Scientist: The surface this nanobody covers is a patch of strands and loops on the ToxB-like N-terminal ascomycota domain-containing protein from the Colletotrichum gloeosporioides species complex.

The target sequence is MRATLLVILTTCFAGVTIAQQTACQIELLNINQEVVDSVCIPCDSTRAMRDATAPHGAVNYQVHVDSNCGVGLDRGNLVNGATFRSAGPCTP

The starting nanobody is QVQLVESGGGLVQPRGSLRLSCAASGFTFSLYWMSWYRQAPGKEREMVSTISKNGNYINYSDSVKGRFTISRDNAKNTVYLHMNSLKPEDTAVYYCNAQTPNLNPWGQGTQVTVSS

In silico complex, binder last:
């Protein structure tokens, strides 16, 4: 007999026990919409992401995921037509 | 047409304060992270502060942390930089910028001069 395990994801909010995301899978896409990096970023954290396909050499980004799984950069802008896509919750 | 207009700069004494404003138009301001940058003569433009679209994440460069405060008002399409305890090394043209993937607008900036 197999027991079904219910996975409860906790929110990025401290002291809250309701099921919510604790980390978000972030994909970095180049201008051709190819995924060039994919990182599981905990909420309220910054992680490096890299576009090794950039036409004038690899570009590194400091990517922050906020408490609501919003994504942005600590500094600068995406270049060379790059974009982000959230691919849902993940386990770091 | 995307437009960012900085204002509030001026000449100020050391340890003085200024409030900069950046009025945005031509895009949905509330969807984008905003930053302040500065550029002194002969130097590269450097990041000062970044604020997430909801204001729930704020980053400061080490050189301004504890002295400057970024904020935003999404109803007014405006980002602010409150500058306290100003030093001569804060003298620069200050620019705001939106993290828009297909647009890289830079305004004229606003000059901040802290007398030595």

Colleague: Numbering runs sequentially along each chain, without an antibody scheme. Every structure here is computed rather than measured, as is every verdict on whether binding rises, falls or holds. Each mutant is built on the baseline, the best design so far, and compared with it.

Scientist: What does S52P do in the binder's CDR2, where serine just grazes target D66?

Colleague: It brings a large predicted loss, with no reliable binding pose. Proline restricts the backbone and may distort the loop.

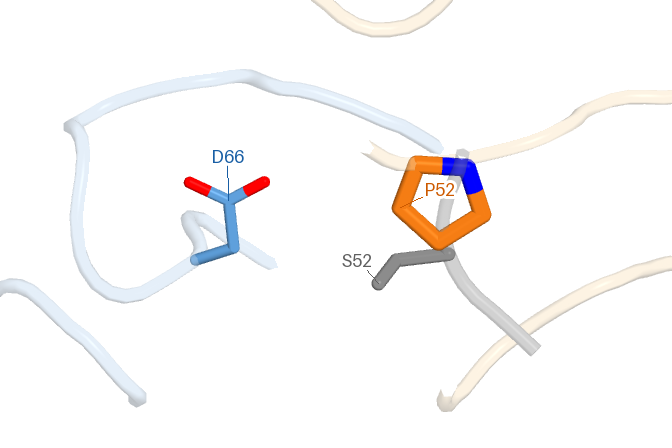
S52P beside target D66, with the old side chain gray, the new one orange and target residues blue, as in all close-ups. These views use one predicted model apiece and draw its polar contacts as dashes; a bond that most other predictions lack is treated as absent in the text.

Scientist: Nearby, N56 rests against target D66 and hydrogen-bonds to S67. How does N56D fare?

Colleague: A loss is predicted. The new aspartate puts a negative charge close to D66, so repulsion is the likely cause.

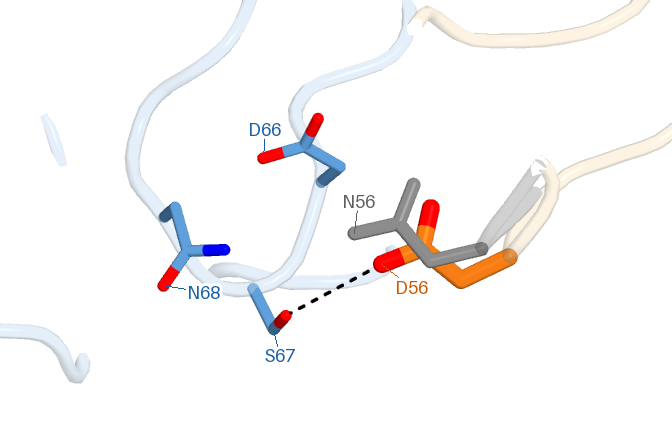
N56D with target D66, S67 and N68.

Scientist: Y57, also in CDR2, lies against target H64 and D74 and hydrogen-bonds to D74. What about Y57F?

Colleague: That gives a large predicted loss. The ring still meets both residues, but the hydrogen bond goes with the hydroxyl. New contacts, from binder N59 to the D74 backbone and binder P101 to target T83, apparently cannot compensate.

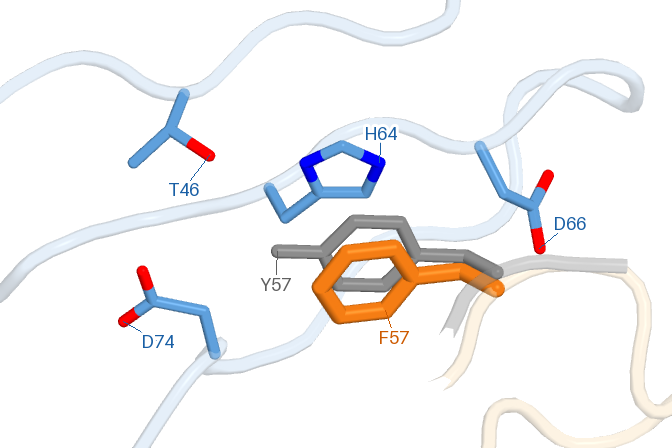
Y57F with target T46, H64, D66 and D74.

Scientist: In CDR3, P101 only brushes target A82 and T83. And P101M?

Colleague: The prediction is a loss. Methionine finds no lasting partner, and binder W33, T50 and N104 lose contacts with target L73, D74 and N77, respectively. Binder N59 and T100 gain contacts, so the interface may be shifting to a poorer fit.

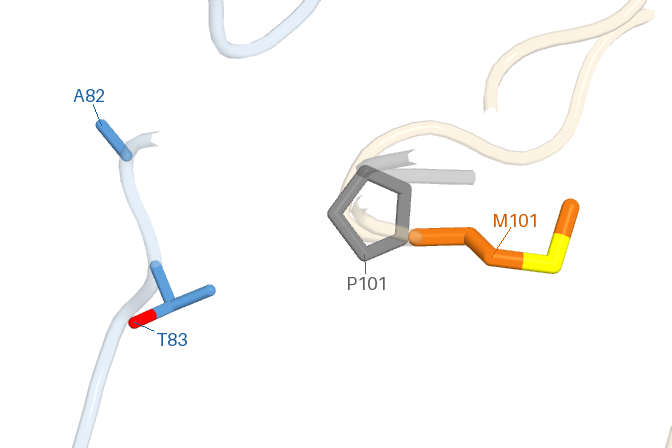
P101M with target A82 and T83.

Scientist: Suppose S52D, at the serine skimming target D66, comes with Q99V. In CDR3, Q99 leans on target L73 and hydrogen-bonds to its backbone.

Colleague: Together they cause a large predicted loss, and the pose becomes uncertain. Aspartate could repel D66, and valine lacks glutamine's hydrogen-bonding amide, but their effects cannot be separated.

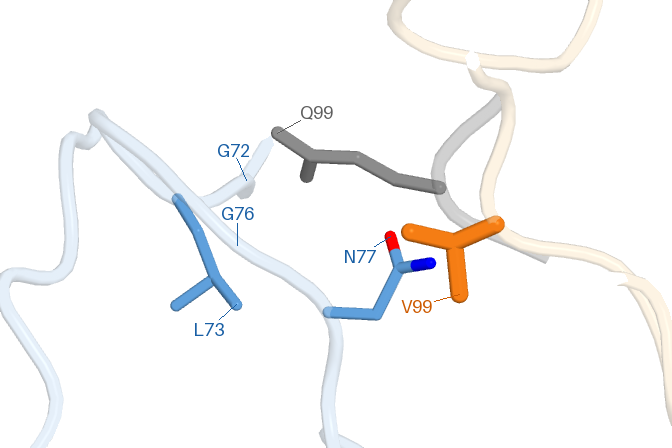
Q99V laid onto the baseline pose, with target G72, L73, G76 and N77.

Scientist: W33 in CDR1 lies across target H64, V71, G72 and L73. What happens with W33V?

Colleague: The predicted loss is large, with no dependable placement on the target. Valine is probably too small to cover the strand surface that tryptophan spans.

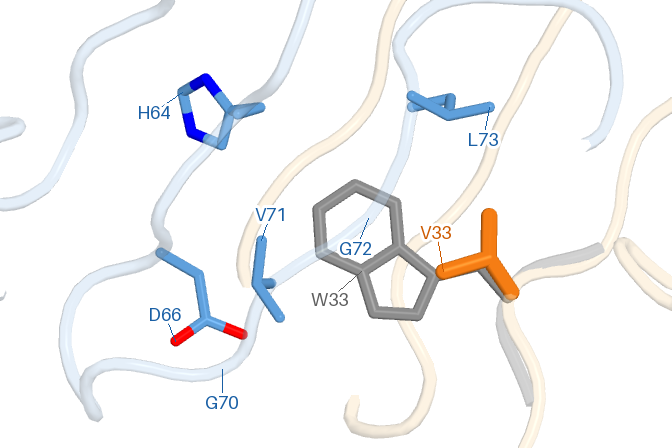
W33V overlaid on the baseline pose, with target H64, D66 and G70 to L73.

Scientist: How about S52Y, replacing that light touch on target D66 with an aromatic ring?

Colleague: This is a large predicted loss too, leaving the pose unresolved. The ring may be too bulky for the space.

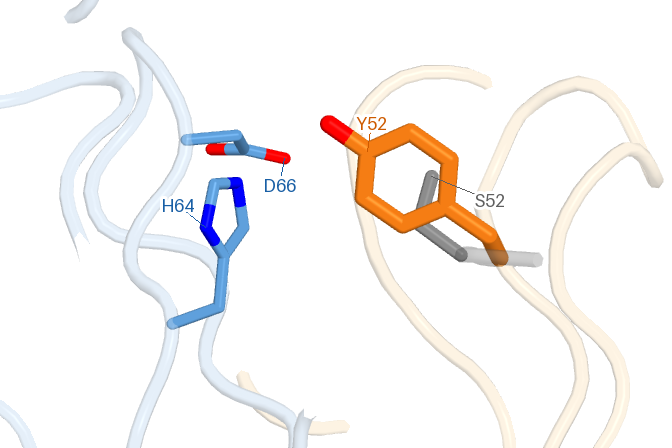
S52Y with target H64 and D66.

Scientist: And S52K, putting a positive charge where serine grazes the acidic target D66?

Colleague: Again the predicted loss is large, and no convincing complex emerges. Opposite charges can attract, but lysine's long chain may not fit here.

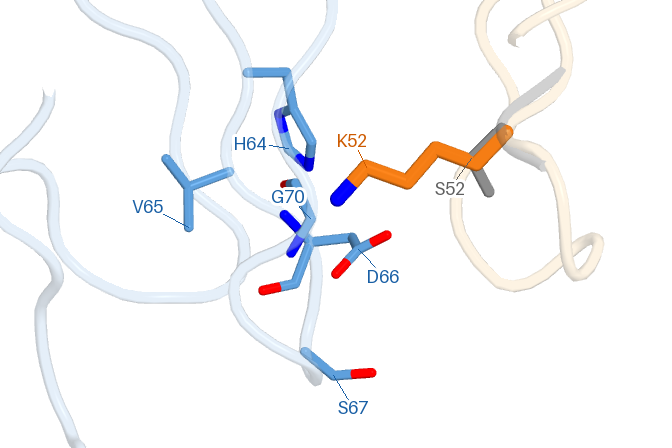
S52K superimposed on the baseline pose, with target H64 to S67 and G70.

Scientist: What if N56P joins Y57F? The original residues contact target D66 and S67, and H64 and D74, respectively.

Colleague: The pair yields a large predicted loss and no trustworthy pose. Y57F is already costly alone, so proline's share is unknown.

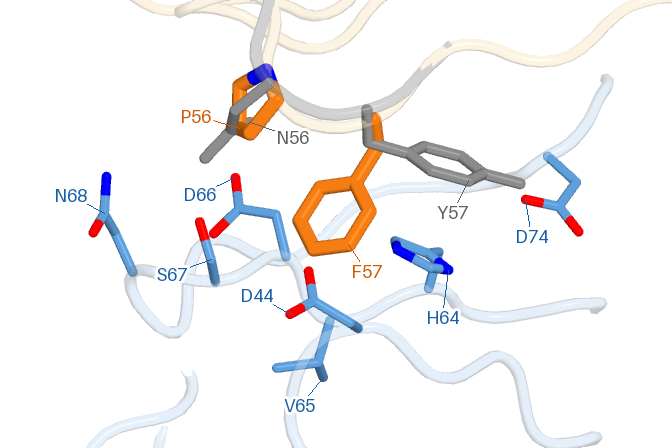
N56P and Y57F on the baseline pose, with target D44, H64 to N68 and D74.

Scientist: Take W33F with A98S. The tryptophan covers target H64 and V71 to L73, while A98 in CDR3 only skims N77.

Colleague: A large loss is predicted, and the docking is uncertain. Phenylalanine's smaller ring may cover too little, although the serine could also contribute.

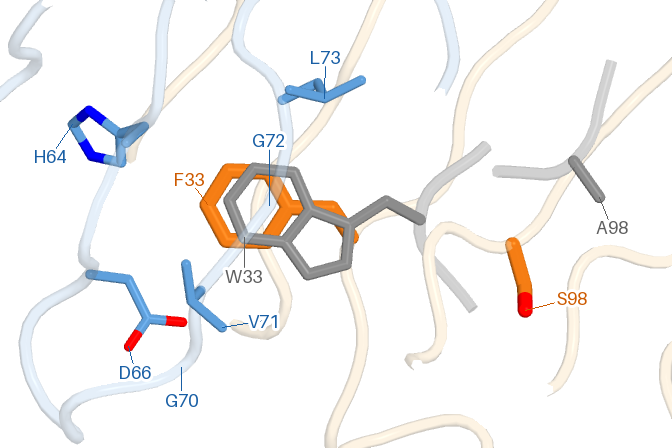
W33F and A98S with target H64, D66 and G70 to L73.

Scientist: N59 in CDR2 makes marginal contact with target D74. What does N59K give?

Colleague: It gives a predicted gain and becomes the baseline, so K59 carries forward. Lysine settles against D74, where its reach and positive charge plausibly suit the aspartate.

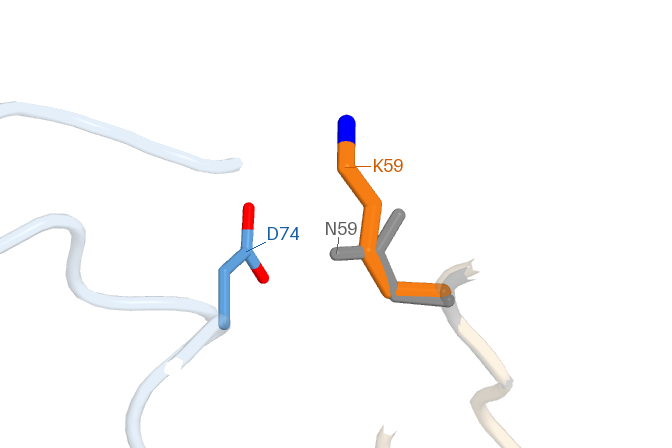
N59K with target D74.

Scientist: Q99N shortens the side chain that meets target L73 and bonds to its backbone. What follows?

Colleague: A large predicted loss follows, without a credible pose. Asparagine keeps the amide but is one carbon shorter, which suggests that reach matters.

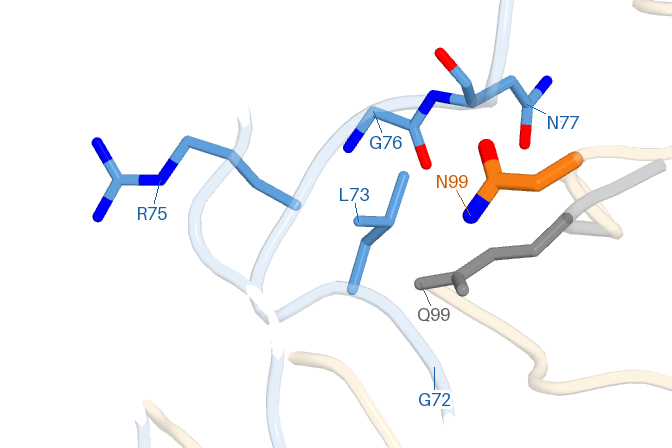
Q99N placed on the baseline pose, with target G72, L73 and R75 to N77.

Scientist: Consider Y57H with P101R. Tyrosine contacts target H64 and bonds to D74, and in this baseline the proline rests on target L78.

Colleague: They produce a large predicted loss. Histidine touches H64 and hydrogen-bonds to both it and D74, but arginine finds no stable partner, and binder N56 loses contact with target D66. Keeping a bond to D74 seems insufficient, though either substitution could be responsible.

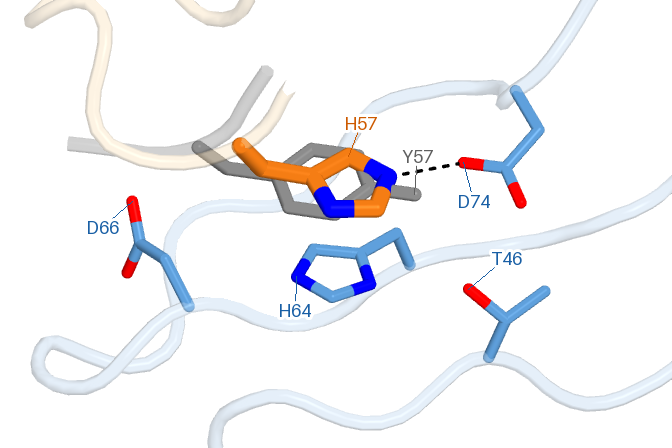
Y57H with target T46, H64, D66 and D74.

Scientist: What about S52K with T100R? S52 now has no persistent target contact, and T100 in CDR3 just brushes target N77.

Colleague: The mutant shows a large predicted loss and cannot be placed reliably. S52K does the same alone in the starting design, so this says little about arginine.

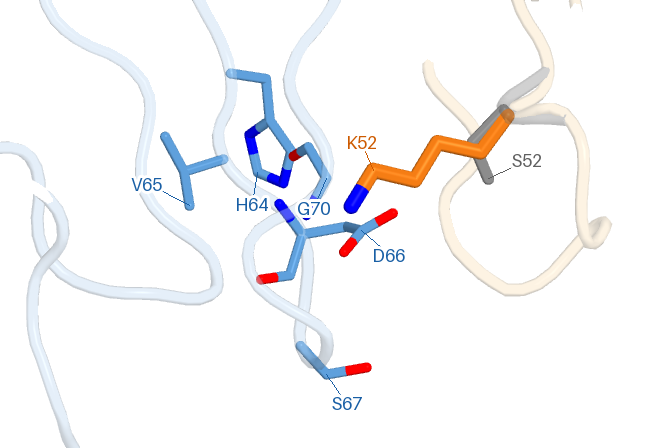
S52K overlaid on the baseline pose, with target H64 to S67 and G70.

Scientist: T50 in CDR2 sits against target D74 and bonds to its backbone, while Y57 contacts H64 and D74. How do T50G and Y57W fare together?

Colleague: Their predicted loss is large, with the pose in doubt. Glycine removes threonine's side chain and tryptophan lacks tyrosine's hydroxyl, so both may weaken the hold on D74.

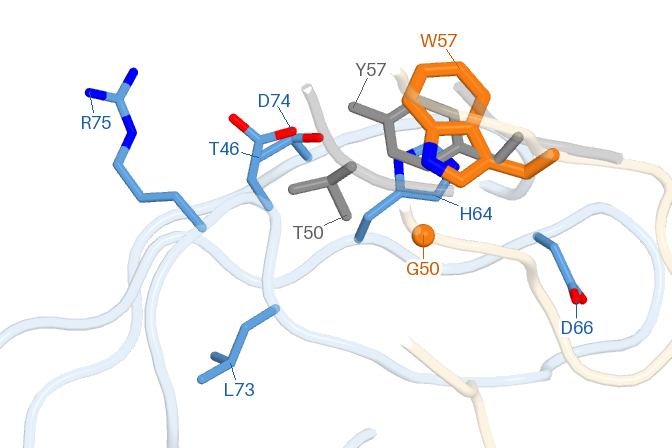
T50G and Y57W with target T46, H64, D66 and L73 to R75.

Scientist: And L103A in CDR3, where leucine hardly reaches target N77?

Colleague: Predicted binding is essentially unchanged, and the baseline keeps leucine. Alanine makes no lasting contact, and binder N104 loses its hydrogen bond to N77. Neither that bond nor the leucine appears essential.

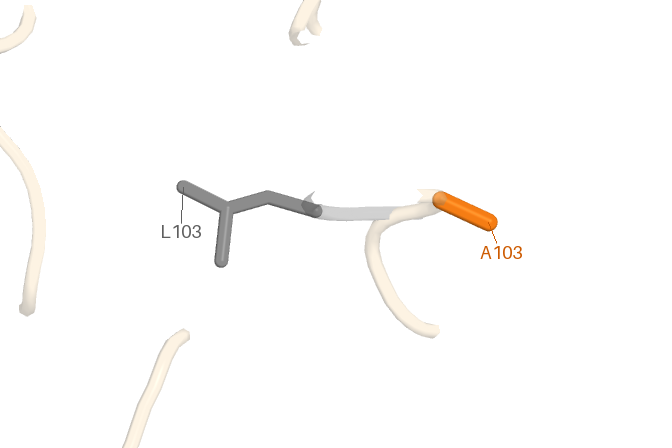
L103A, with no target residue close enough to draw.

Scientist: A98's backbone now hydrogen-bonds to target N77, and Q99 engages L73. What comes of A98Y with Q99G?

Colleague: The result is a large predicted loss, with no clear pose. Glycine removes the side chain that meets L73, and tyrosine may crowd the loop, but neither is isolated.

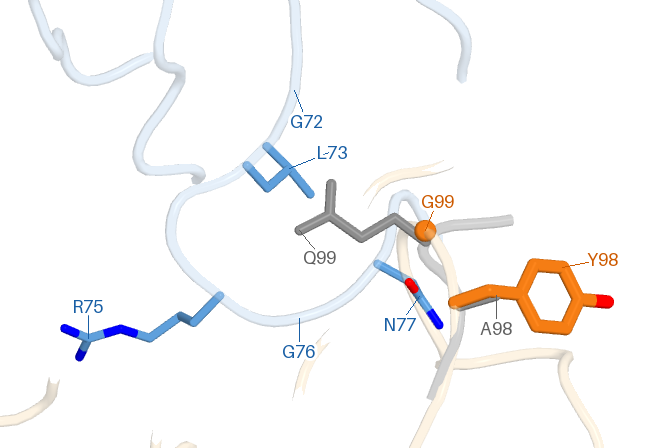
A98Y and Q99G on the baseline pose, with target G72, L73 and R75 to N77.

Scientist: How does N56Y with Y57P do? It replaces the asparagine at target D66 and S67 and the tyrosine at H64 and D74.

Colleague: It suffers a large predicted loss, and its placement is unreliable. Both original hydrogen-bonding side chains are gone, and proline may also bend CDR2 out of shape.

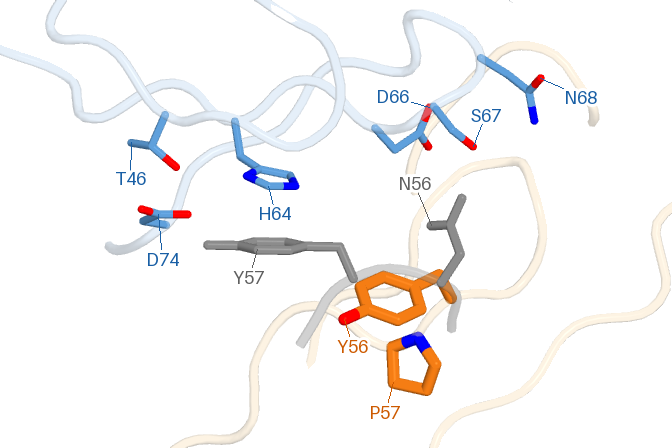
N56Y and Y57P with target T46, H64, D66 to N68 and D74.

Scientist: What about S52N with P101G? The serine has no persistent partner, and the proline lies against target L78.

Colleague: This is a predicted gain, and both substitutions enter the baseline. N52 hydrogen-bonds to target D66 and G101's backbone to target N77, while binder N56 stops resting on D66. A compact, neutral amide may suit D66, and glycine may free the backbone to meet N77. Neither can be credited alone.

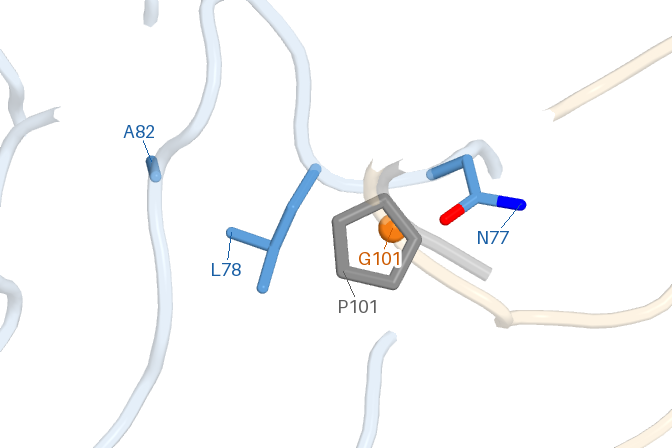
P101G with target N77, L78 and A82.

Scientist: Which design comes out best overall?

Colleague: The one carrying S52N, N59K and P101G. It shows a large predicted gain over the start, with a confidently modelled interface.

Its sequence is QVQLVESGGGLVQPRGSLRLSCAASGFTFSLYWMSWYRQAPGKEREMVSTINKNGNYIKYSDSVKGRFTISRDNAKNTVYLHMNSLKPEDTAVYYCNAQTGNLNPWGQGTQVTVSS

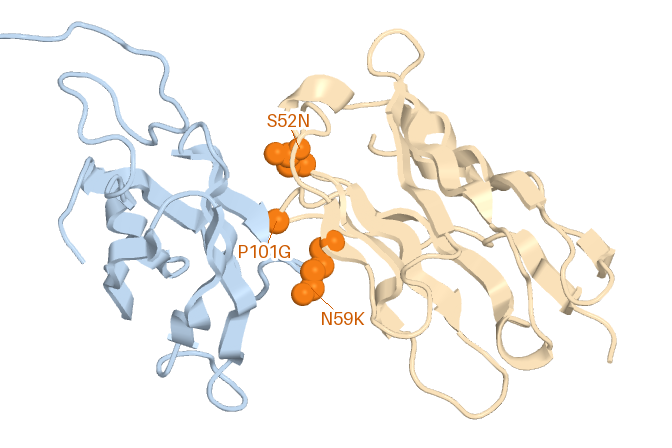
The final complex, with the target pale blue, the binder pale orange and side chains that differ from the start as orange spheres.

Scientist: So what does this target want from a binder?

Colleague: The predictions favor a broad tryptophan at binder position 33, over target H64 and V71 to L73, and glutamine at 99, long enough to reach the L73 backbone. Target D74 is best surrounded by binder T50, the hydroxyl of Y57 and a positive K59. Neutral asparagines at 52 and 56 suit target D66 and S67. Target N77 takes hydrogen bonds from binder N97 and the backbones of A98 and G101, with glycine supported only alongside N52. Framework Y37 and M47 meet target G76 and R75, though their importance is untested.

The predictions argue against shrinking W33 or Q99, removing Y57's hydroxyl, bringing negative charge near target D66, or placing proline, tyrosine or lysine at 52. Long side chains at 101 also look unpromising.